The surface covered by the binder was a largely helical patch on a post-transcriptional regulator from Enterococcaceae, where a tryptophan, a tyrosine and several leucines lay beside positively charged lysines and arginines. The binder was a helical minibinder of 91 residues.

Target sequence: MTWLQRLYLKRELREKCQSFHRLGYVAVDEKELWNYLATYRWKHHPISSLKARKEDISQIKPNDFFDYEQLIAQTTNFSFQNRQDIEDLL

Starting binder sequence: SEKDEKIIKQVVKELDSLIQKFVEEVKKEKLSPEEIEELAEKVFKIMINIFKEAAKEITSPESKEQLIDSFIQISEFLAEIVVDLMDEYED

Here is the predicted structure of the unmutated complex.
């Protein structure tokens, strides 16, 4: 299923990436969008059908992706700060 | 180069023929969705091998990019056919 899913969704993912570029989000690429879908969007809102996943990609809005990007930045900073705090106590 | 263009055209023709034979086999044998996916995976592996052998003979960067683009488009087409065939099996 993984090879079929990647190929089936590839055009839709490419088109979504291009739409973000037209809105000025030029740093977004297909790999980042896929990571967003696989590790966040579809983890929290599971969709099993490939056709439903294709439709879901078409409905991603910039705010949805921005919220994810902001969460990643906060998680990275949080993990780094927590490690430093622990080391300071030891 | 003219050699590179002939290679690309032959590859595209072979891949299209392979996909056509795949579709005919699915319909002839009335394959289940699971059997369709299994056969499609074998077909895709054959397509990858055809692509890899052709890529070794391409000399110009422009022709290599054209071969890659063609392979991606045909592979995406196969995936759409596979999903549609699997869905047609549902009542």
């Amino acid at each position: 299923m993984t090879w079929l899913q990647r190929l089936y969704l590839k055009r839709e993912l490419r088109e979504k990436c291009q739409s973000f570029h037209r809105l000025g989000y030029v740093a977004v690429d297909e790999k980042e969008l896929w990571n967003y879908l696989a590790t966040y969007r579809w983890k929290h809102h599971p969709i099993s059908s490939l056709k439903a996943r294709k439709e879901d990609i078409s409905q991603i809005k910039p705010n949805d992706f921005f919220d994810y990007e902001q969460l990643i930045a906060q998680t990275t900073n949080f993990s780094f700060q927590n490690r430093q705090d622990i080391e300071d106590l030891l | 180069s003219e050699k590179d263009e002939k290679i690309i055209k032959q590859v595209v023709k072979e891949l299209d023929s392979l996909i056509q034979k795949f579709v005919e086999e699915v319909k002839k044998e009335k394959l289940s969705p699971e059997e369709i996916e299994e056969l499609a995976e074998k077909v895709f592996k054959i397509m990858i091998n055809i692509f890899k052998e052709a890529a070794k003979e391409i000399t110009s960067p422009e022709s290599k990019e054209q071969l890659i683009d063609s392979f991606i488009q045909i592979s995406e087409f196969l995936a759409e056919i596979v999903v549609d065939l699997m869905d047609e099996y549902e009542d």

At the outset, the binder's second helix set A40, E41 and F44 against target W3. Its third helix ran across target L4, L7 and Y8, pairing acidic side chains with target R11, R14 and K51.

All structures and effects described here were computed, and none was confirmed by experiment. Each mutant was compared with the parent sequence, meaning the best design up to that point. Residues belong to the binder unless marked as the target's.

## Mutant 1: positions 41, 80 and 83

In our computational screen, E41I+E80W+V83A was predicted to weaken binding greatly. In the parent sequence, E41 rested on target W3, E80 touched target Y8 and formed a salt bridge with target R11, and V83 sat among target L4, Y8 and K51. The mutant could not be placed reliably on the target. A lost charge pair, the bulk of tryptophan and a gap left by alanine were all plausible causes.

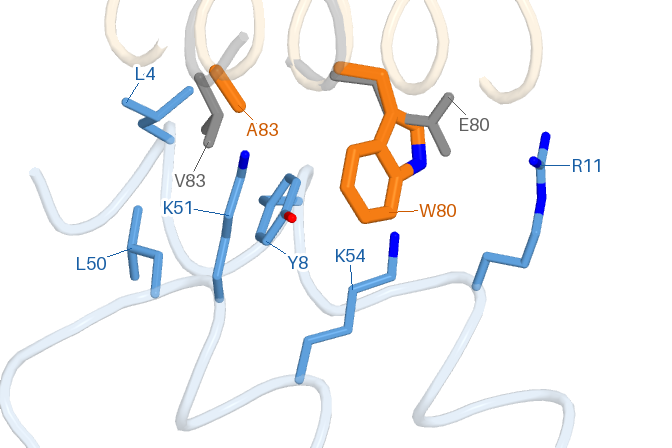
E80W and V83A overlaid on the parent pose near target L4, Y8, R11 and K51, with old side chains gray, new ones orange and target residues blue. Here and below, any dashes link polar atoms that lie close in one sampled model; a bond that most other predictions lack is treated as absent in the text.

## Mutant 2: position 87

Incorporating D87L was expected to reduce affinity sharply. Near the end of the third helix, D87 had lain against target K51 and formed a salt bridge with it. Leucine offered no charge to pair with the lysine, and no dependable binding mode emerged. As the only mutation, it suggested that an acid mattered at this end of the interface.

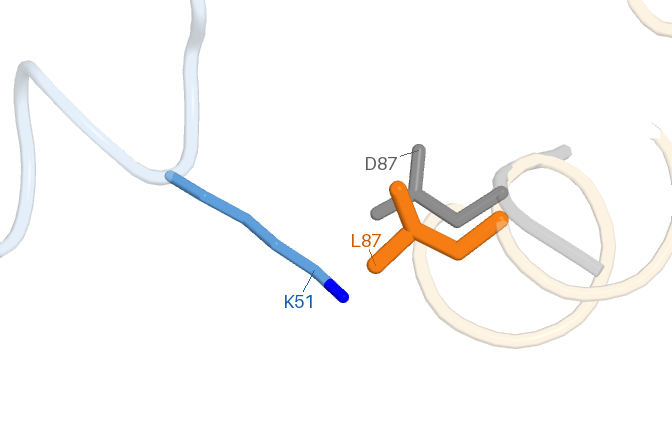
D87L overlaid on the parent pose beside target K51.

## Mutant 3: positions 41, 76 and 79

For E41D+E76R+A79K, predicted binding to the target was much lower. E76 had paired with target R11 and R14, A79 had nestled against target L7 and Y8, and E41 had touched target W3. The new geometry was uncertain, but arginine and lysine probably brought repulsion and crowding to an already basic surface, while the shorter aspartate may have fallen short of the tryptophan.

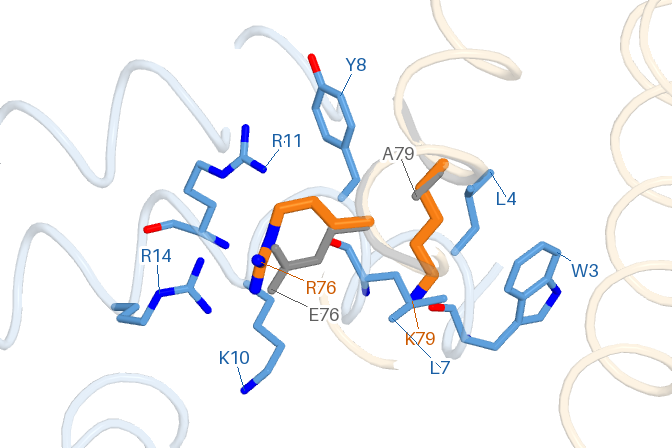
E76R and A79K overlaid on the parent pose among target L7, Y8, K10, R11 and R14.

## Mutant 4: position 77

In our screen, F77D was predicted to strengthen binding. F77, on the third helix, had made no lasting contact with the target, whereas aspartate formed a salt bridge with target R11. Neighboring E76 also settled against that arginine. The gain seemed to come from giving an unused position a charge complementary to the target, and this mutant became the parent sequence.

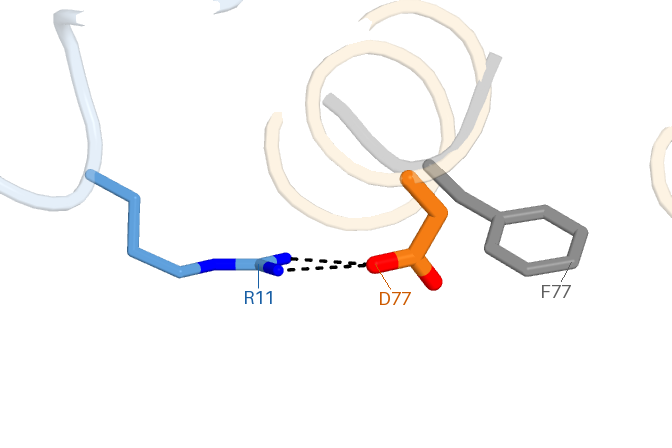
F77D beside target R11.

## Mutant 5: positions 37, 40, 73 and 77

Incorporating E37W+A40V+Q73M+D77E was expected to cut affinity severely. E37 had hydrogen-bonded to the backbone of target M1, and A40 had touched target W3. Target R11 had been held by D77 and by a backbone hydrogen bond from Q73. With no trustworthy model of the complex, added bulk on the second helix could not be separated from the changes around the arginine.

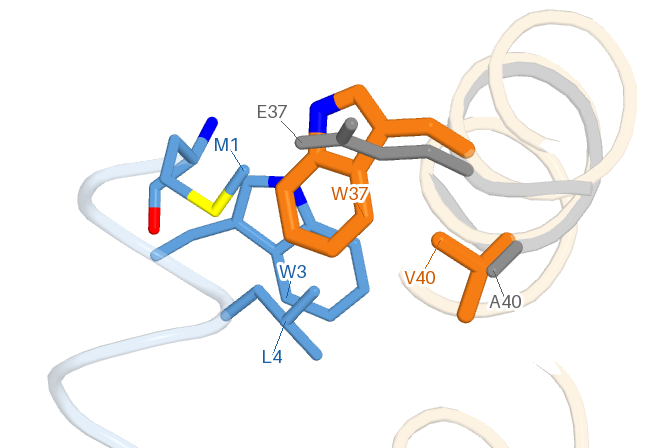
E37W and A40V overlaid on the parent pose near target M1, W3 and L4.

## Mutant 6: positions 20, 52, 75 and 89

For Q20D+K52R+S75A+Y89A, computed binding held about steady. Alanine at 75 lay against target L7 as serine had, suggesting that the hydroxyl was dispensable. R52 gained a hydrogen bond to the backbone of target L90 without evident net benefit, and positions 20 and 89 had no stable partner before or after. The mutations were not kept.

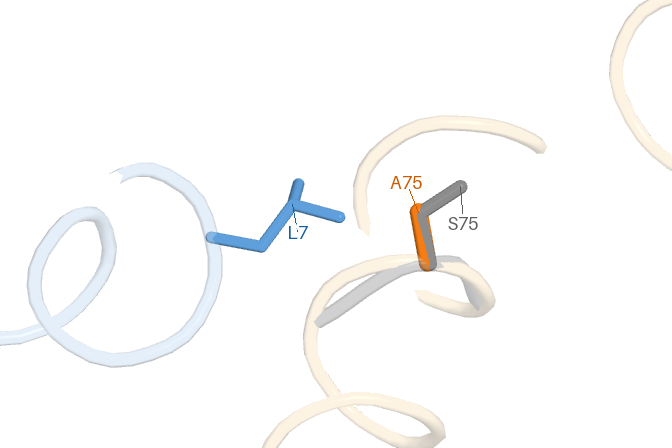
S75A beside target L7, with the parent binder overlaid on the new pose.

## Mutant 7: positions 37 and 41

Our screen predicted that E37R+E41A would weaken binding substantially. Both glutamates lay on the second helix, E37 against target M1 and hydrogen-bonded to its backbone, E41 against target W3. The mutant found no well-defined position. Reversing a charge near the target's amino terminus may have hurt, as may trimming a side chain that helped cover the tryptophan.

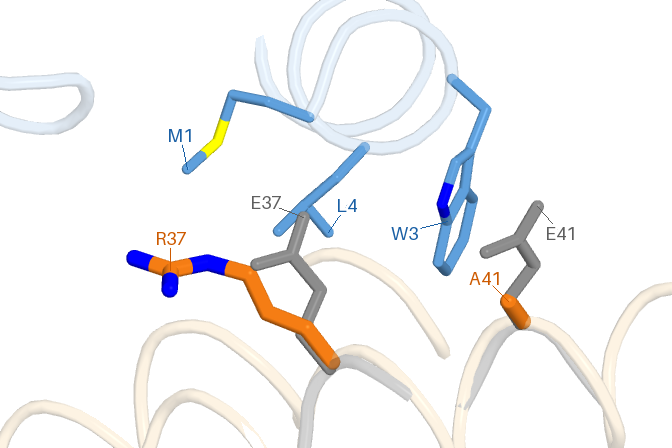
E37R and E41A overlaid on the parent pose near target M1, W3 and L4.

## Mutant 8: positions 44 and 76

Incorporating F44L+E76D was expected to reduce affinity greatly. F44 had spanned target W3 and L7, and E76 had reached target R11 and R14. Each mutation kept the general chemistry in a smaller side chain, yet the modelled complex became unreliable. Size or reach therefore seemed important at one or both positions.

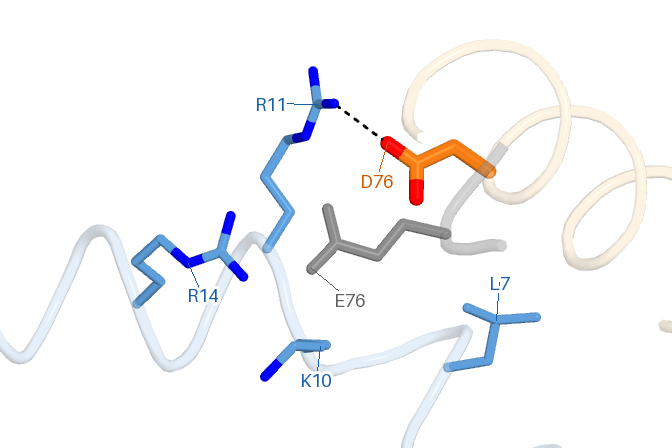
E76D near target L7, K10, R11 and R14.

## Mutant 9: positions 75, 77 and 84

For S75H+D77Q+D84Y, modelled binding was far lower. The mutations removed the charges that had paired D77 with target R11 and D84 with target K51, and put a ring where the small S75 had met target L7. No convincing arrangement resulted. Weaker electrostatic attraction, crowding or both could have been responsible.

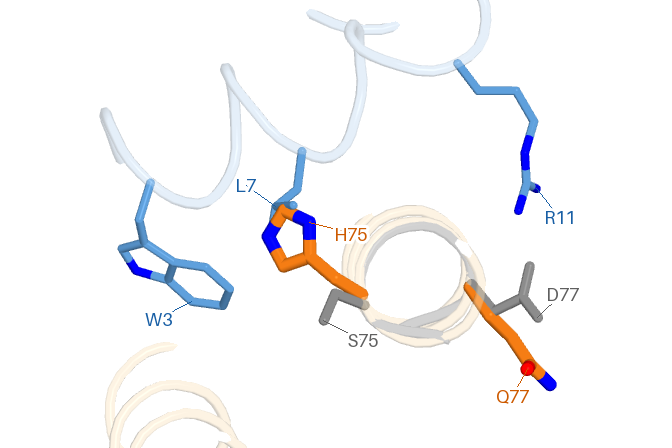
S75H and D77Q overlaid on the parent pose near target W3, L7 and R11.

## Mutant 10: positions 51, 73 and 76

In our computational screen, F51H+Q73N+E76M was predicted to strengthen binding. Methionine gave up the salt bridges of E76 to target R11 and R14 and lay along target K10 and R11, whose long carbon stems can suit a flexible nonpolar partner. N73 kept the backbone hydrogen bond to target R11 and added a hydrogen bond to target R14, perhaps compensating for the lost acid. Position 51 still made no consistent contact. No single mutation could be credited, and all three entered the parent sequence.

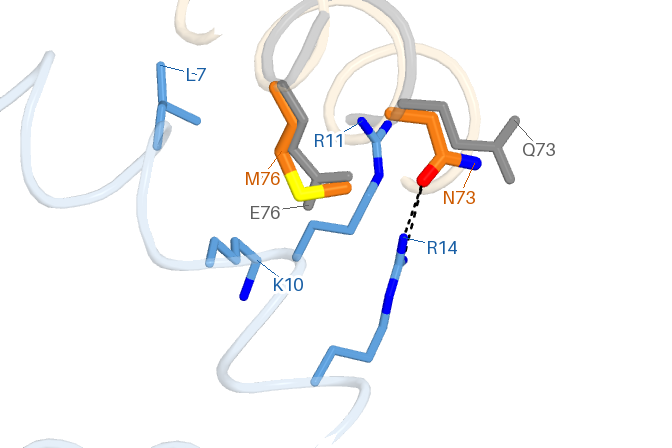
E76M and Q73N near target L7, K10, R11 and R14.

## Mutant 11: positions 77 and 82

Incorporating D77N+V82L was expected to lower affinity steeply. The salt bridge from position 77 to target R11 became a hydrogen bond, and N73 lost its backbone bond to the same arginine. L82 stayed on target L4 and also reached target M1, as did E37 and E41, while E41 gained a hydrogen bond to target W3. These additions did not rescue the mutant. The result fitted a need for charge at 77, although the larger leucine may also have shifted the binder unfavorably.

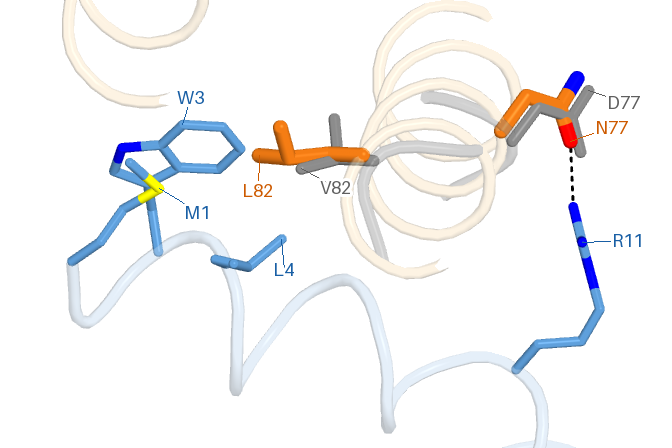
V82L and D77N with target M1, W3, L4 and R11.

## Mutant 12: positions 76, 78 and 79

For M76L+L78I+A79Y, predicted binding fell far below that of the parent sequence. In this stretch of the third helix, M76 had met target K10 and R11, L78 target W3, and A79 target L7 and Y8. The mutant's placement was unresolved. Tyrosine may have been too large for position 79, as lysine may have been earlier, but neither was tested alone.

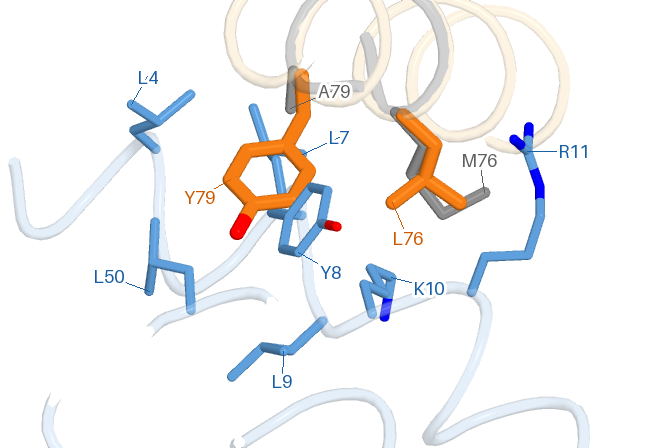
M76L and A79Y overlaid on the parent pose among target L4, L7, Y8, K10 and R11.

## Mutant 13: positions 55 and 72

In our screen, A55K+I72L was predicted to leave binding essentially unchanged. Where alanine had lacked a regular partner, K55 hydrogen-bonded to the backbone of target L90. L72 retained the contact with target K10 and also touched target L90. These new contacts at the target's carboxyl end brought no clear advantage, and the parent sequence stood.

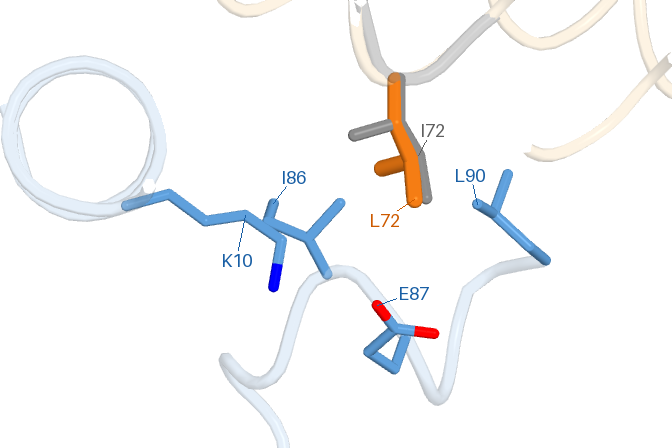
I72L near target K10, I86, E87 and L90, with the parent binder overlaid on the new pose.

## Mutant 14: positions 41, 44, 80 and 83

Incorporating E41W+F44L+E80D+V83D was expected to reduce affinity drastically. E41 and F44 had covered target W3, E80 had reached target Y8 and R11, and V83 had fitted among target L4, Y8 and K51. No credible complex was obtained. Aspartate at 83 probably paid a cost for shedding water in a partly nonpolar site, though the shortened acid at 80 and the reshaped cover over the tryptophan could also have contributed.

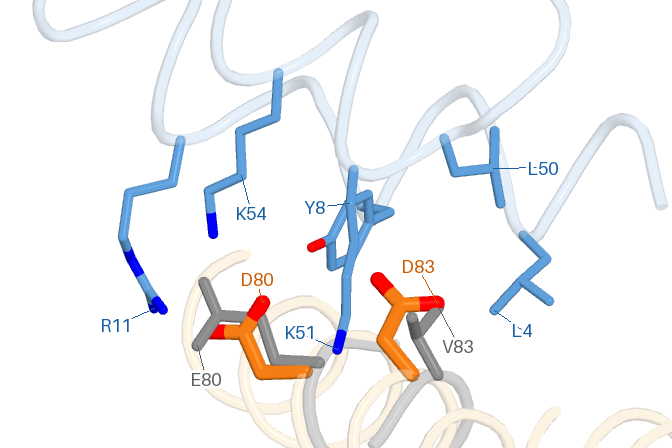
V83D and E80D overlaid on the parent pose near target L4, Y8, R11 and K51.

## Mutant 15: positions 46, 69, 72 and 75

For I46K+D69E+I72L+S75A, computed binding to the target was higher. Glutamate at 69, one methylene longer than aspartate, made a new salt bridge with target R14. L72 only grazed target K10 and R14, whereas I72 had rested on that lysine. A75 preserved the contact with target L7, and position 46 remained unengaged. Since I72L and S75A had appeared in neutral mutants, the salt bridge was a plausible but unproven source of the gain. All four mutations were carried forward.

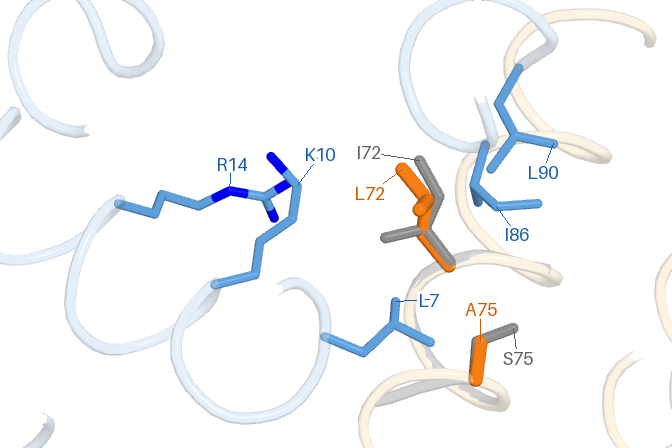
I72L and S75A near target L7, K10 and R14, with the parent binder overlaid on the new pose.

## Mutant 16: positions 37, 40, 75 and 86

Our screen predicted that E37Q+A40V+A75G+M86K would leave binding about the same. Valine took over the contact of A40 with target W3, while glycine loosened that of position 75 with target L7. E37 no longer had a steady partner in the parent sequence, and Q37 merely brushed target L4, as did either residue at 86. Elsewhere, E41 gained a hydrogen bond to target W3 and D84 lost its salt bridge with target K51. Small gains and losses may have cancelled, and the mutant was set aside.

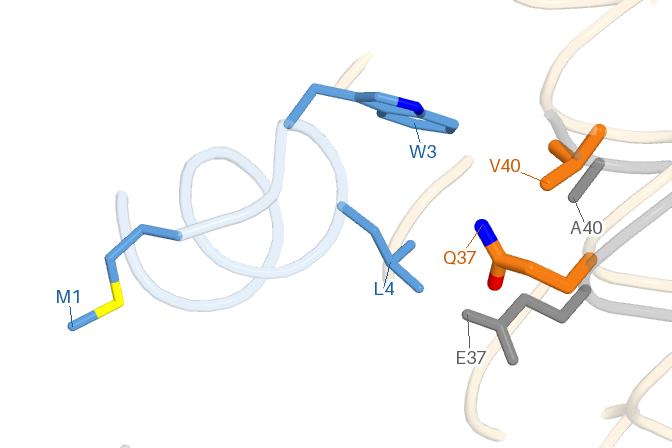
A40V and E37Q near target M1, W3 and L4.

## Mutant 17: positions 44, 71 and 72

Incorporating F44I+F71M+L72W was expected to reduce affinity. I44 still touched target W3 but no longer reached target L7. W72 leaned on target L7 and K10, a fuller contact than leucine had made, and position 71 had no persistent contact in either form. The decline was consistent with a preference for phenylalanine at 44, although the other mutations could have shared responsibility.

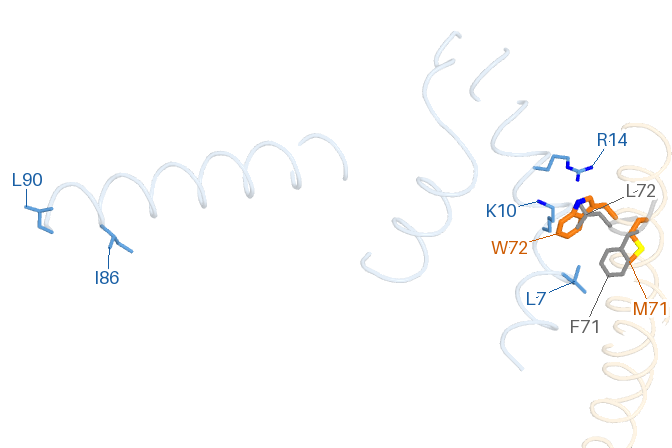
L72W and F71M near target L7, K10, R14, I86 and L90.

## Mutant 18: positions 55 and 89

For A55K+Y89A, predicted binding to the target was higher. Unlike alanine, K55 reached from the second helix to hydrogen-bond with the backbone of target L90, while position 89 stayed without a stable partner. Each mutation had appeared in a neutral mutant, K55 with this same bond, so the contacts alone did not explain the gain. Both were retained.

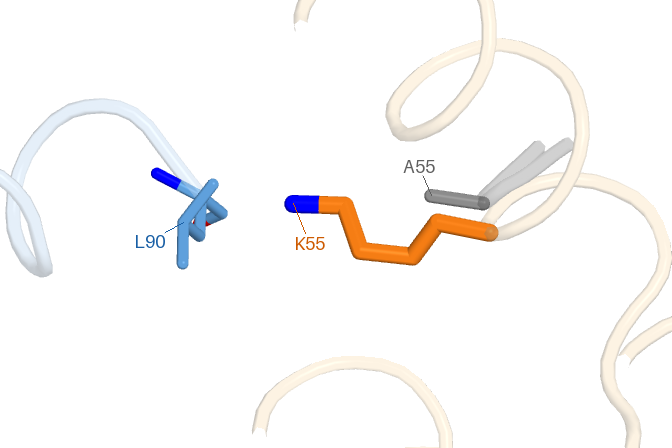
A55K beside target L90.

## The resulting design

Mutant 18 was the best design overall and was predicted to bind far better than the starting sequence. It carried I46K+F51H+A55K+D69E+I72L+Q73N+S75A+E76M+F77D+Y89A.

Final binder sequence: SEKDEKIIKQVVKELDSLIQKFVEEVKKEKLSPEEIEELAEKVFKKMINIHKEAKKEITSPESKEQLIESFLNIAMDLAEIVVDLMDEAED

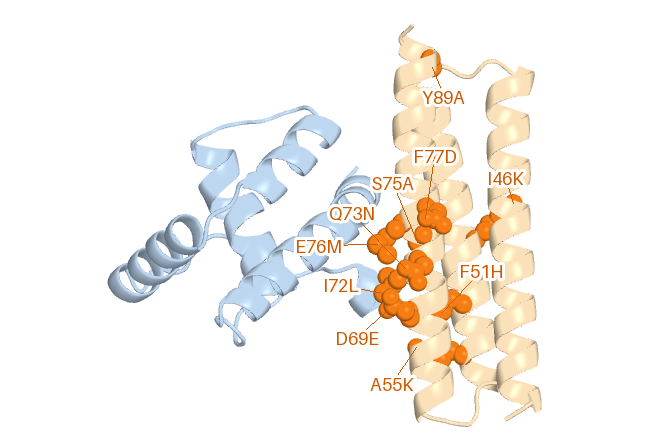
The whole final complex, with the target pale blue, the binder pale orange and side chains that differ from the start as orange spheres.

## What the predictions favored

The predictions favored a close nonpolar fit over target W3, L4, L7 and Y8, with phenylalanine at 44, small residues at 75 and 79, and valines at 82 and 83. A40 and E41 completed the cover over target W3, and methionine suited position 76 along target K10 and R11. In the final model, I48 met target L89, and H51, I68, F71 and L72 gathered around target L90 while K55 held its backbone, although the separate value of these contacts was not established.

Beside this nonpolar center, the predictions favored acids facing the target's basic residues: E69 for target R14, D77 and E80 for target R11, and D84 and D87 for target K51. The evidence was firmest for D77 and D87, each tested by a single mutation. Changes to avoid, inferred mostly from combined mutations, were removing those acids, adding positive charge at 37, 76 or 79, placing bulky residues at 75 or 79, shrinking F44, and making position 83 smaller or charged.